# Nanobody mutations against a TusE/DsrC/DsvC family sulfur relay protein

Target, from a Gammaproteobacteria bacterium: MTNIEQNTSYSPTGNNDSSDRAREVENWNIEQLMHNADQHGVDISDHHLDVIHFLRDYYVENGWPKKTHELTRLLDKKFKHIGGKRYLHQLFPQGPLTQGAQLAGLPALYNVVDRSFGTAH

Starting nanobody, numbered sequentially along the chain: QVQLQESGGGLVQAGGSLRLSCAASGSISDSALVTWYRQAPGKQREWVATMLRGGNIYYASSVEGRFTLSRDNAKNTVYLQMNSLKPEDTAVYYCNLIQDGQRYWGQGTQVTVSS

In silico complex, binder last:
């Protein structure tokens, strides 16, 4: 027994494997994104889509991490080339995890400290 | 400040084609967001197509395969080529441009598709 899976992730909707999560979120598309973004005053860019697709792939493959800072760190690393965490908060003023998940048609994360440096959910 | 002027609307029979133009009074940034919307009487505004800052183009499912969005930077103009038109495409079409933190709208051009 060399790799004991630790219970470090969750699905807010109880979908415990990747195929269930993929079905859960399969009805998302660019048309829904554009309507949602328009209603919330977000001007969608290619960088927004890159983050949204990353979050969608991540959730389907892994669920959400119980320790939300792990995902924040992954986003910062993945998008370092365009400015990392600082730029991500410019793209998503309501928070890259909170607003990013909402725009991506994903279930909300629990207990996220996501707005720039001073506001918790 | 940029001003937008749509043209090319009109009356056309089903199956026909129209080419809408959206002329900008100034330069369109290479990173500008360009969107077409449409609104039929008594309905909410509907998204039609968007060219994102990187140049990728997306279409609403109701128009994909029939409409083509393009731009000519030398002429500061955006086009919407509309083929295989259906009566359901009848609407006022609006050009929308977002650049440098500012959103600009055209006045709209009427497209009427008769059966």
């Amino acid at each position: 027994m060399t790799n004991i899976e630790q219970n470090t992730s969750y699905s807010p909707t109880g979908n415990n494997d990747s195929s269930d999560r993929a079905r859960e979120v399969e009805n998302w598309n660019i048309e829904q994104l554009m309507h949602n973004a328009d209603q919330h005053g977000v001007d969608i860019s290619d960088h927004h889509l890159d983050v949204i697709h990353f979050l969608r792939d991540y959730y389907v493959e892994n669920g959400w991490p119980k320790k939300t800072h792990e995902l924040t760190r992954l986003l910062d690393k993945k998008f370092k080339h365009i400015g990392g965490k600082r730029y991500l908060h410019q793209l998503f003023p309501q928070g890259p995890l909170t607003q990013g998940a909402q725009l991506a048609g994903l279930p909300a994360l629990y207990n996220v400290v996501d707005r720039s440096f001073g506001t918790a959910h | 400040q940029v001003q937008l002027q749509e043209s090319g609307g009109g009356l056309v029979q089903a199956g026909g084609s129209l080419r809408l133009s959206c002329a900008a009074s100034g330069s369109i940034s290479d990173s500008a967001l360009v969107t077409w919307y449409r609104q039929a009487p008594g309905k909410q505004r509907e998204w039609v197509a968007t060219m994102l800052r990187g140049g990728n183009i997306y279409y609403a499912s109701s128009v994909e395969g029939r409409f083509t969005l393009s731009r000519d930077n030398a002429k500061n103009t955006v086009y919407l080529q509309m083929n295989s038109l259906k009566p359901e495409d009848t609407a006022v079409y609006y050009c929308n441009l977002i650049q440098d933190g500012q959103r600009y709208w055209g006045q709209g051009t009427q497209v009427t598709v008769s059966s």

All structures and binding changes here come from computer prediction, and none was measured in the lab.

## Trial 1: R103H

What happens when histidine replaces arginine at the binder's CDR3 position 103? The variant ranks worse than the starting design, which remains the incumbent. R103 forms a salt bridge with target D43, whereas the histidine variant cannot be placed with confidence. Shorter and mostly uncharged, histidine is probably a poor substitute opposite a carboxylate.

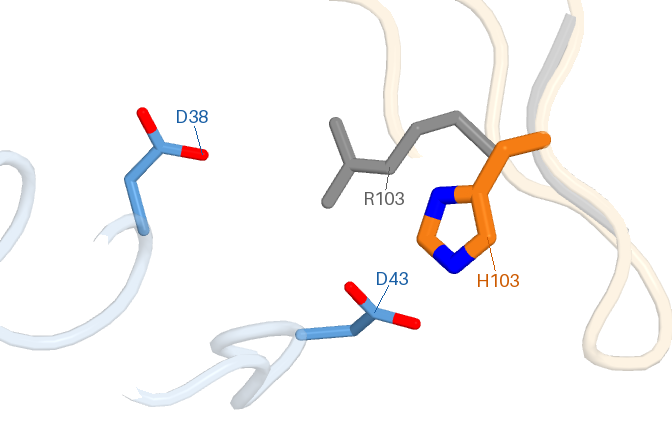
R103H overlaid on the earlier pose near target D38 and D43, with the old side chain gray, the new one orange and target residues blue. Here and below, any dashes link polar atoms that lie close in one sampled model; the discussion ignores those that don't recur across predictions.

## Trial 2: I98W

How does tryptophan fare at CDR3 position 98? Predicted affinity falls. The binder's I98 rests against target D43, and with W98 no reliable binding arrangement emerges. The large indole ring may crowd this target loop.

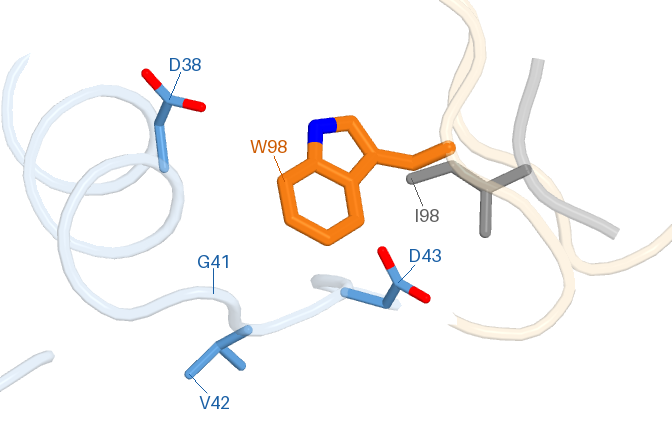
I98W beside target D38, G41, V42 and D43.

## Trial 3: L52I and I98Y

What comes of pairing a CDR2 isoleucine with a CDR3 tyrosine? Predicted binding is reduced. In the incumbent, L52 lies against target I44, D46 and L49, and I98 against D43; the double mutant's placement is uncertain. Another aromatic ring at 98 could be the trouble, but this trial cannot separate the mutations.

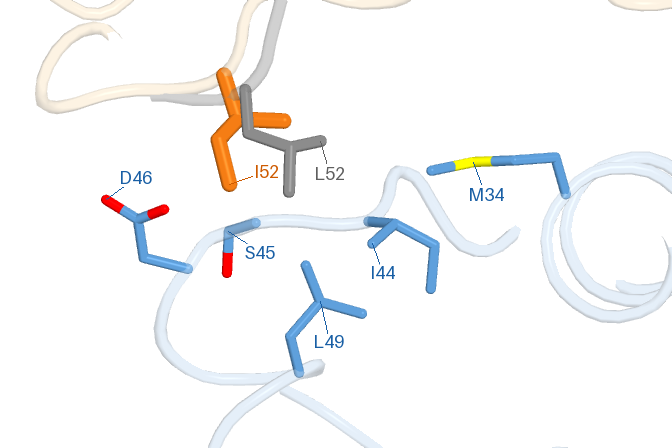
L52I with target M34, I44, S45, D46 and L49.

## Trial 4: L33F

What does phenylalanine do at CDR1 position 33? It ranks worse. The binder's L33 only grazes target I44 and S45, and the F33 variant has no dependable pose. A rigid, hydrophobic ring may sit badly beside this largely polar stretch.

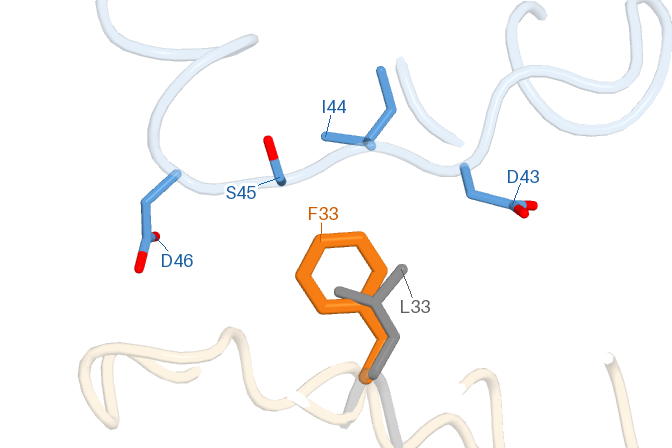
L33F overlaid on the earlier pose, near target D43, I44, S45 and D46.

## Trial 5: R103N

How does asparagine compare with arginine at binder position 103? Predicted affinity drops, and the docking becomes uncertain. Asparagine can donate hydrogen bonds, but it lacks the charge and reach that presumably sustain the salt bridge to target D43.

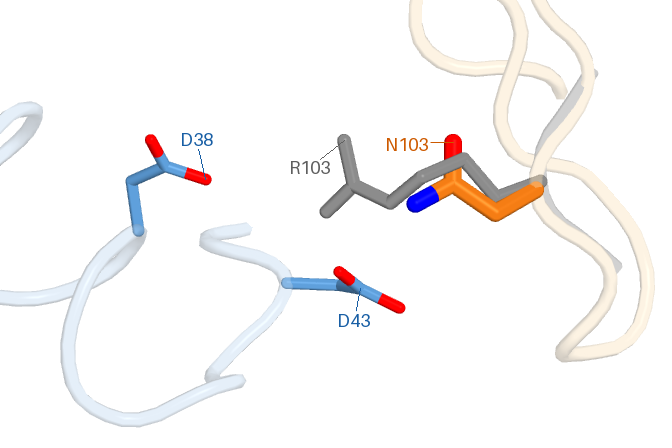
R103N overlaid on the earlier pose, near target D38 and D43.

## Trial 6: G54H

What follows from giving CDR2 position 54 a histidine side chain? The design ranks worse. The binder's G54 hydrogen-bonds through its backbone to target D46, while H54 leaves the complex without a trustworthy pose. That bond may depend on glycine's flexibility or small size.

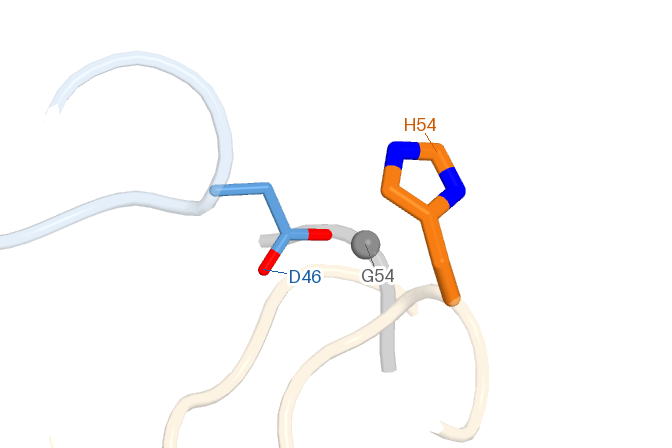
G54H beside target D46.

## Trial 7: G55R

How does arginine fare at the next CDR2 position? Predicted binding is reduced, with no clear docking arrangement. The binder's G55 makes only glancing contact with target D46, so the contacts explain little. Glycine may matter here for the loop's shape.

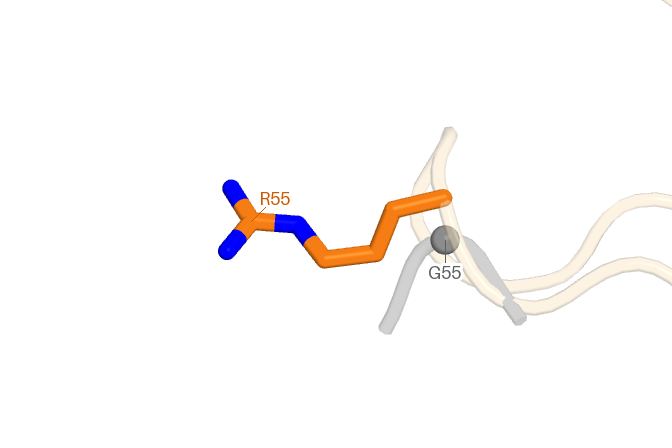
G55R overlaid on the earlier pose, with no target residue close enough to draw.

## Trial 8: G54P

What about proline at binder position 54? Predicted affinity falls, and the variant cannot be reliably positioned. Proline restricts the backbone and has no amide hydrogen to donate, either of which could disrupt the bond to target D46. Together with G54H, this suggests a need for glycine.

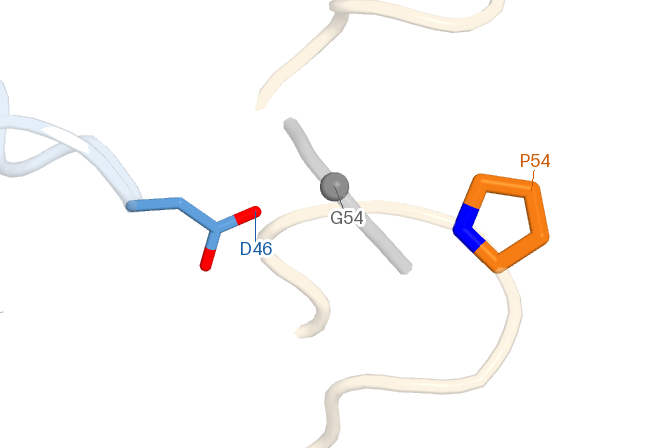
G54P overlaid on the earlier pose, near target D46.

## Trial 9: L33S

What does serine do at CDR1 position 33? Predicted binding is improved, and L33S becomes the incumbent. S33 itself only brushes target I44, and the gains appear elsewhere: binder Y37 meets target D38, L52 meets S45, and R103 adds a salt bridge to D38. Removing a hydrophobic side chain may let the surrounding surfaces settle together.

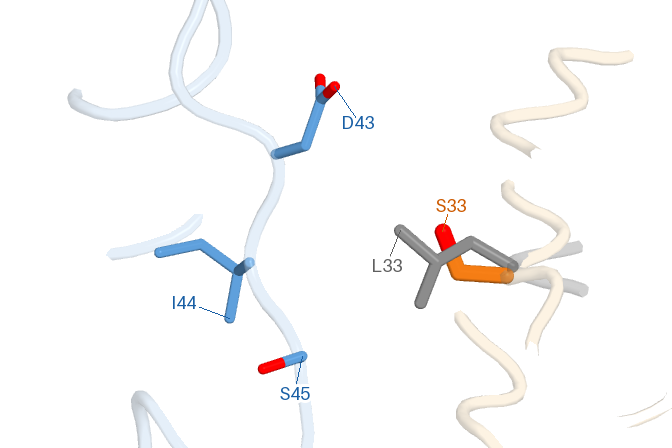
L33S near target D43, I44 and S45.

## Trial 10: D100S

Does removing a negative charge from CDR3 matter? Predicted binding is unchanged, so the mutation is not kept. Neither D100 nor S100 makes lasting contact with the target, which may explain the indifference. Binder R53 and R103 gain close contact with target D46 and D43, respectively, without evident benefit.

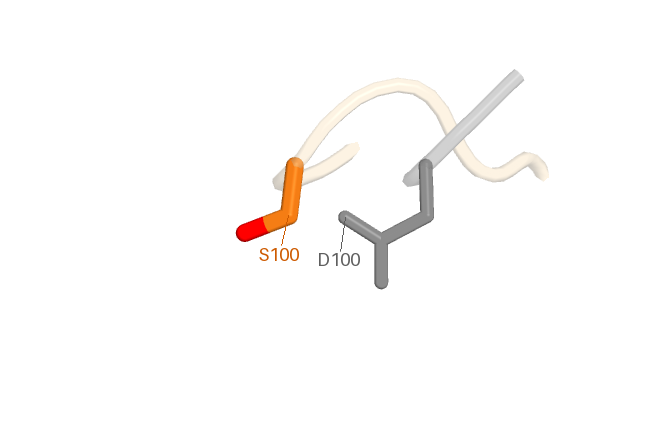
D100S, with no target residue close enough to draw.

## Trial 11: L52I

What does L52I do without an accompanying mutation? It ranks about level with the incumbent and is set aside. The binder's I52 keeps target S45 and D46 but trades L49 for I44. Binder S33 gains a hydrogen bond and R53 a salt bridge to target D43, while R103 loses its bridge there and Y37 leaves target D38.

These exchanges appear to cancel. The tolerance also points toward I98Y as the problem in trial 3, although the background differs.

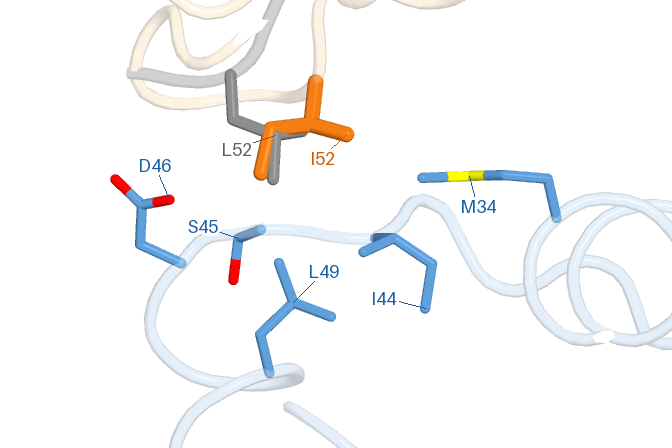
L52I among target M34, I44, S45, D46 and L49.

## Trial 12: R53N

How does asparagine compare with arginine at CDR2 position 53? Predicted affinity rises, and R53N joins L33S in the incumbent. Where R53 only skims target D46, N53 nestles against S45 and hydrogen-bonds to the D46 backbone. A short amide seems to fit this spot better than a long cation, despite the acid nearby.

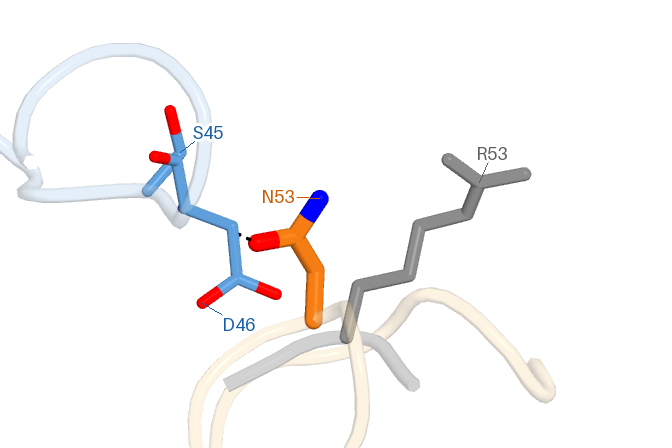
R53N beside target S45 and D46.

## Trial 13: Y58F

Does the hydroxyl at CDR2 position 58 matter? Predicted binding is essentially unchanged, and the incumbent keeps tyrosine. Both rings lie against the target's helical residues I30 and L49, although binder W47 loses contact with I30 in the variant. The ring probably does most of the work.

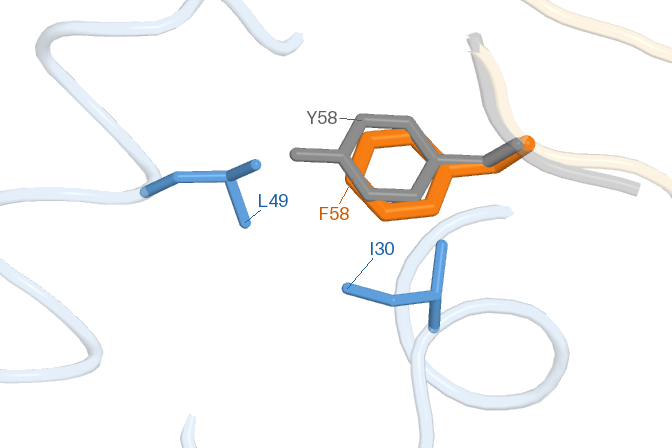
Y58F against target I30 and L49.

## Trial 14: T50V and I98V

What do two valines, in CDR2 and CDR3, do together? The pair ranks better, and both enter the incumbent. The contacts stay the same: binder position 50 touches target M34, and 98 touches D43. Replacing threonine's hydroxyl with a methyl may suit the nonpolar methionine, and trimming isoleucine may ease the fit at D43. Neither mutation is tested alone, so the credit cannot be assigned.

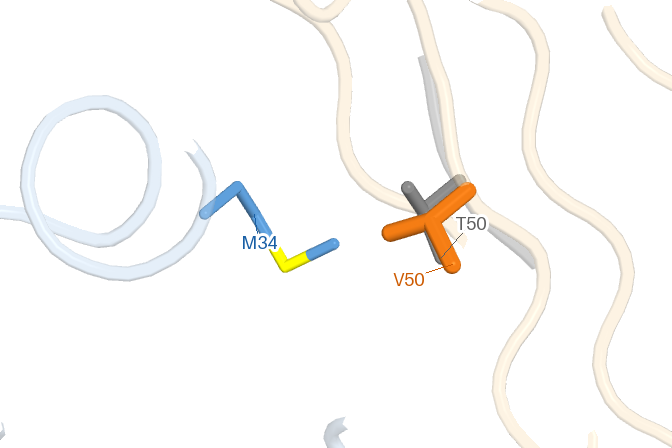
T50V beside target M34.

## Trial 15: V98N

What happens with a polar amide at binder position 98? Predicted affinity falls, so valine stays. N98 keeps the contact with target D43 and adds a hydrogen bond to it, and binder R103 gains close contact there too. The contacts do not explain the decline, though the bond may fail to repay the cost of stripping water from the amide.

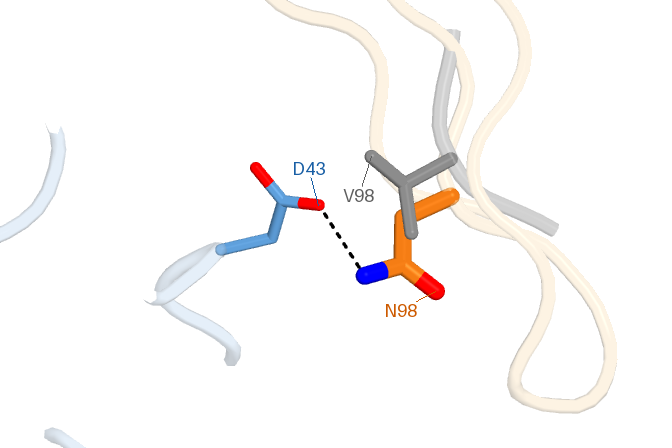
V98N beside target D43.

## Trial 16: Y58T

How does threonine fare at binder position 58? It ranks far worse, and no convincing pose is found. Threonine retains a hydroxyl but is probably too small to cover target I30 and L49. Since phenylalanine is tolerated, the broad hydrophobic ring appears to be what counts.

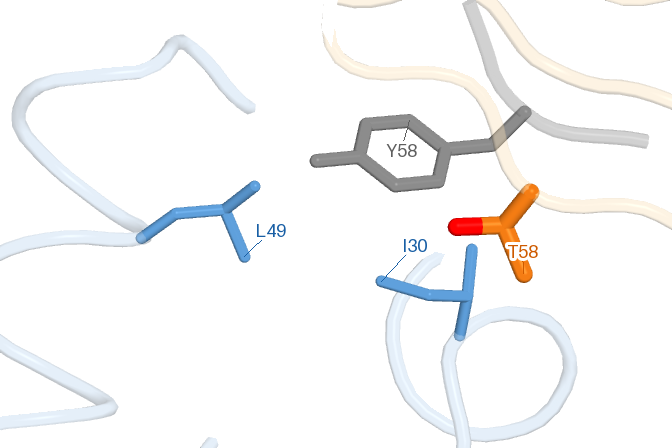
Y58T near target I30 and L49.

## Trial 17: R103T

What does threonine offer at binder position 103? Predicted binding is reduced, and arginine is retained. T103 touches target D43 and hydrogen-bonds to it, but the salt bridge is gone, as is the bond from binder N56 to target D46. All three replacements tried here suggest that polarity cannot stand in for a long, charged side chain.

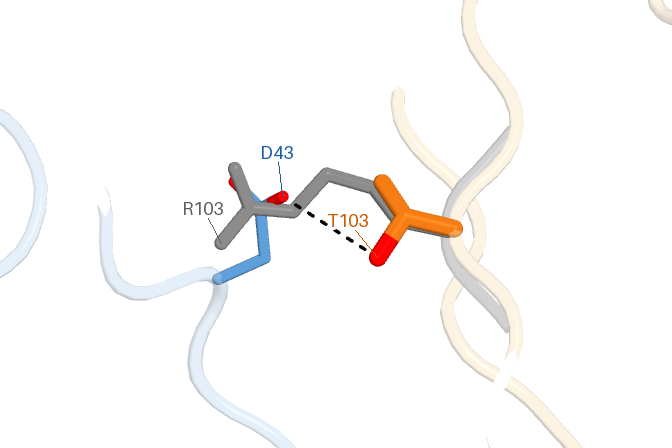
R103T near target D43, with the old binder overlaid on the new pose.

## Trial 18: N53R

What happens when arginine returns to binder position 53? Predicted affinity falls sharply, so asparagine stays. R53 only brushes target D46 and H47, giving up the S45 contact and the bond to the D46 backbone. Binder G54 also loses its bond to D46, suggesting that N53 helps hold this part of CDR2 in place.

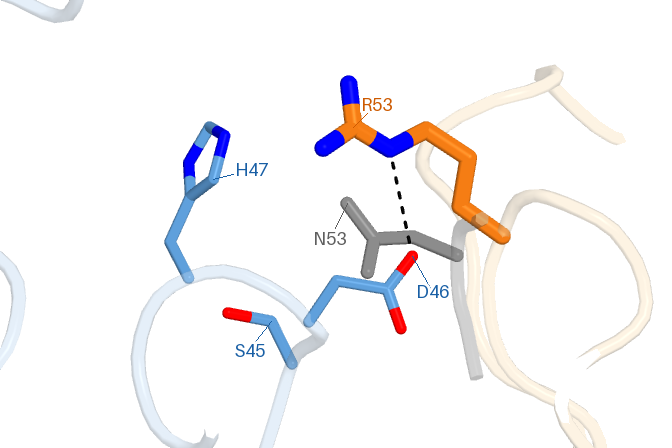
N53R near target S45, D46 and H47.

## Trial 19: S33Q and N53R

How does that arginine fare alongside glutamine in CDR1? The pair ranks worse and is not kept. Where S33 grazes target I44, Q33 hydrogen-bonds to the I44 and D46 backbones and touches S45. R53 gives up asparagine's contacts, instead lying against target D46, bonding to it through its own backbone and forming a salt bridge with D50.

The pose shifts: binder R45 switches its salt bridge from target D38 to D43, and binder Q44 and W47 bond to D38. Binder Y37 leaves D38, and E46 moves away from the like-charged target E31. The decline is milder than with N53R alone, so Q33 may partly compensate, but the new bonds do not add up to a better design.

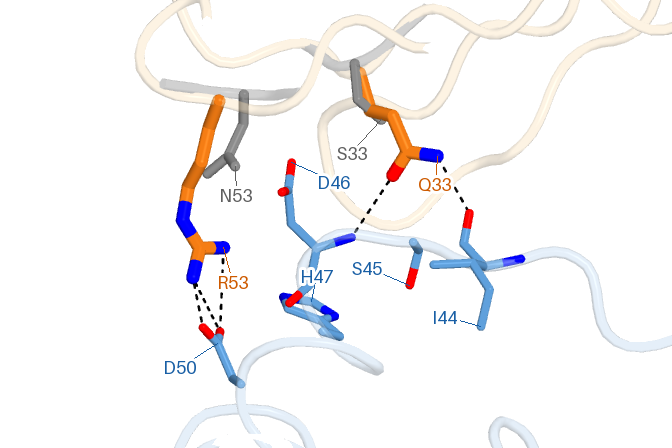
N53R and S33Q near target I44, S45, D46, H47 and D50, with the old binder overlaid on the new pose.

## The final design and what the target wants

The best design comes from trial 14 and carries L33S, T50V, R53N and I98V. It ranks far better than the start, although its predicted interface is only moderately confident.

Final sequence: QVQLQESGGGLVQAGGSLRLSCAASGSISDSASVTWYRQAPGKQREWVAVMLNGGNIYYASSVEGRFTLSRDNAKNTVYLQMNSLKPEDTAVYYCNLVQDGQRYWGQGTQVTVSS

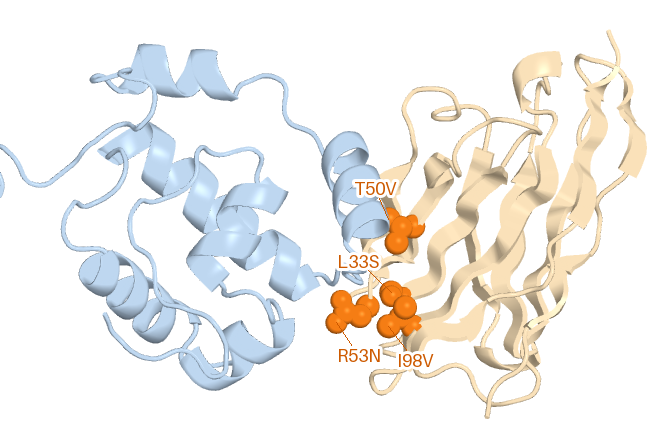
The whole final complex, with the target pale blue, the binder pale orange and side chains that differ from the start as orange spheres.

The predictions favor hydrophobic cover for the target's helical I30, M34 and L49. That means an aromatic ring at binder position 58 and leucine or isoleucine at 52, alongside W47 and V50. Around target S45 and D46, they favor hydrogen bonds from binder N53, G54 and N56, with glycine retained at 55. Target D43 is best served by arginine at 103 and a compact aliphatic residue at 98, while serine suits position 33 at the edge.

The framework also contributes, through untested positions: binder Y37 and R45 engage target D38, and S61 bonds to target E31. Binder E46 remains close to that same glutamate, a possible repulsion.

The predictions disfavor aromatic bulk at binder positions 33 and 98, replacing the CDR2 glycines, and losing the ring at 58 or the charge at 103. They also disfavor arginine at 53 and asparagine at 98: even on this acidic surface, an added positive charge or hydrogen bond seems to help only where it fits.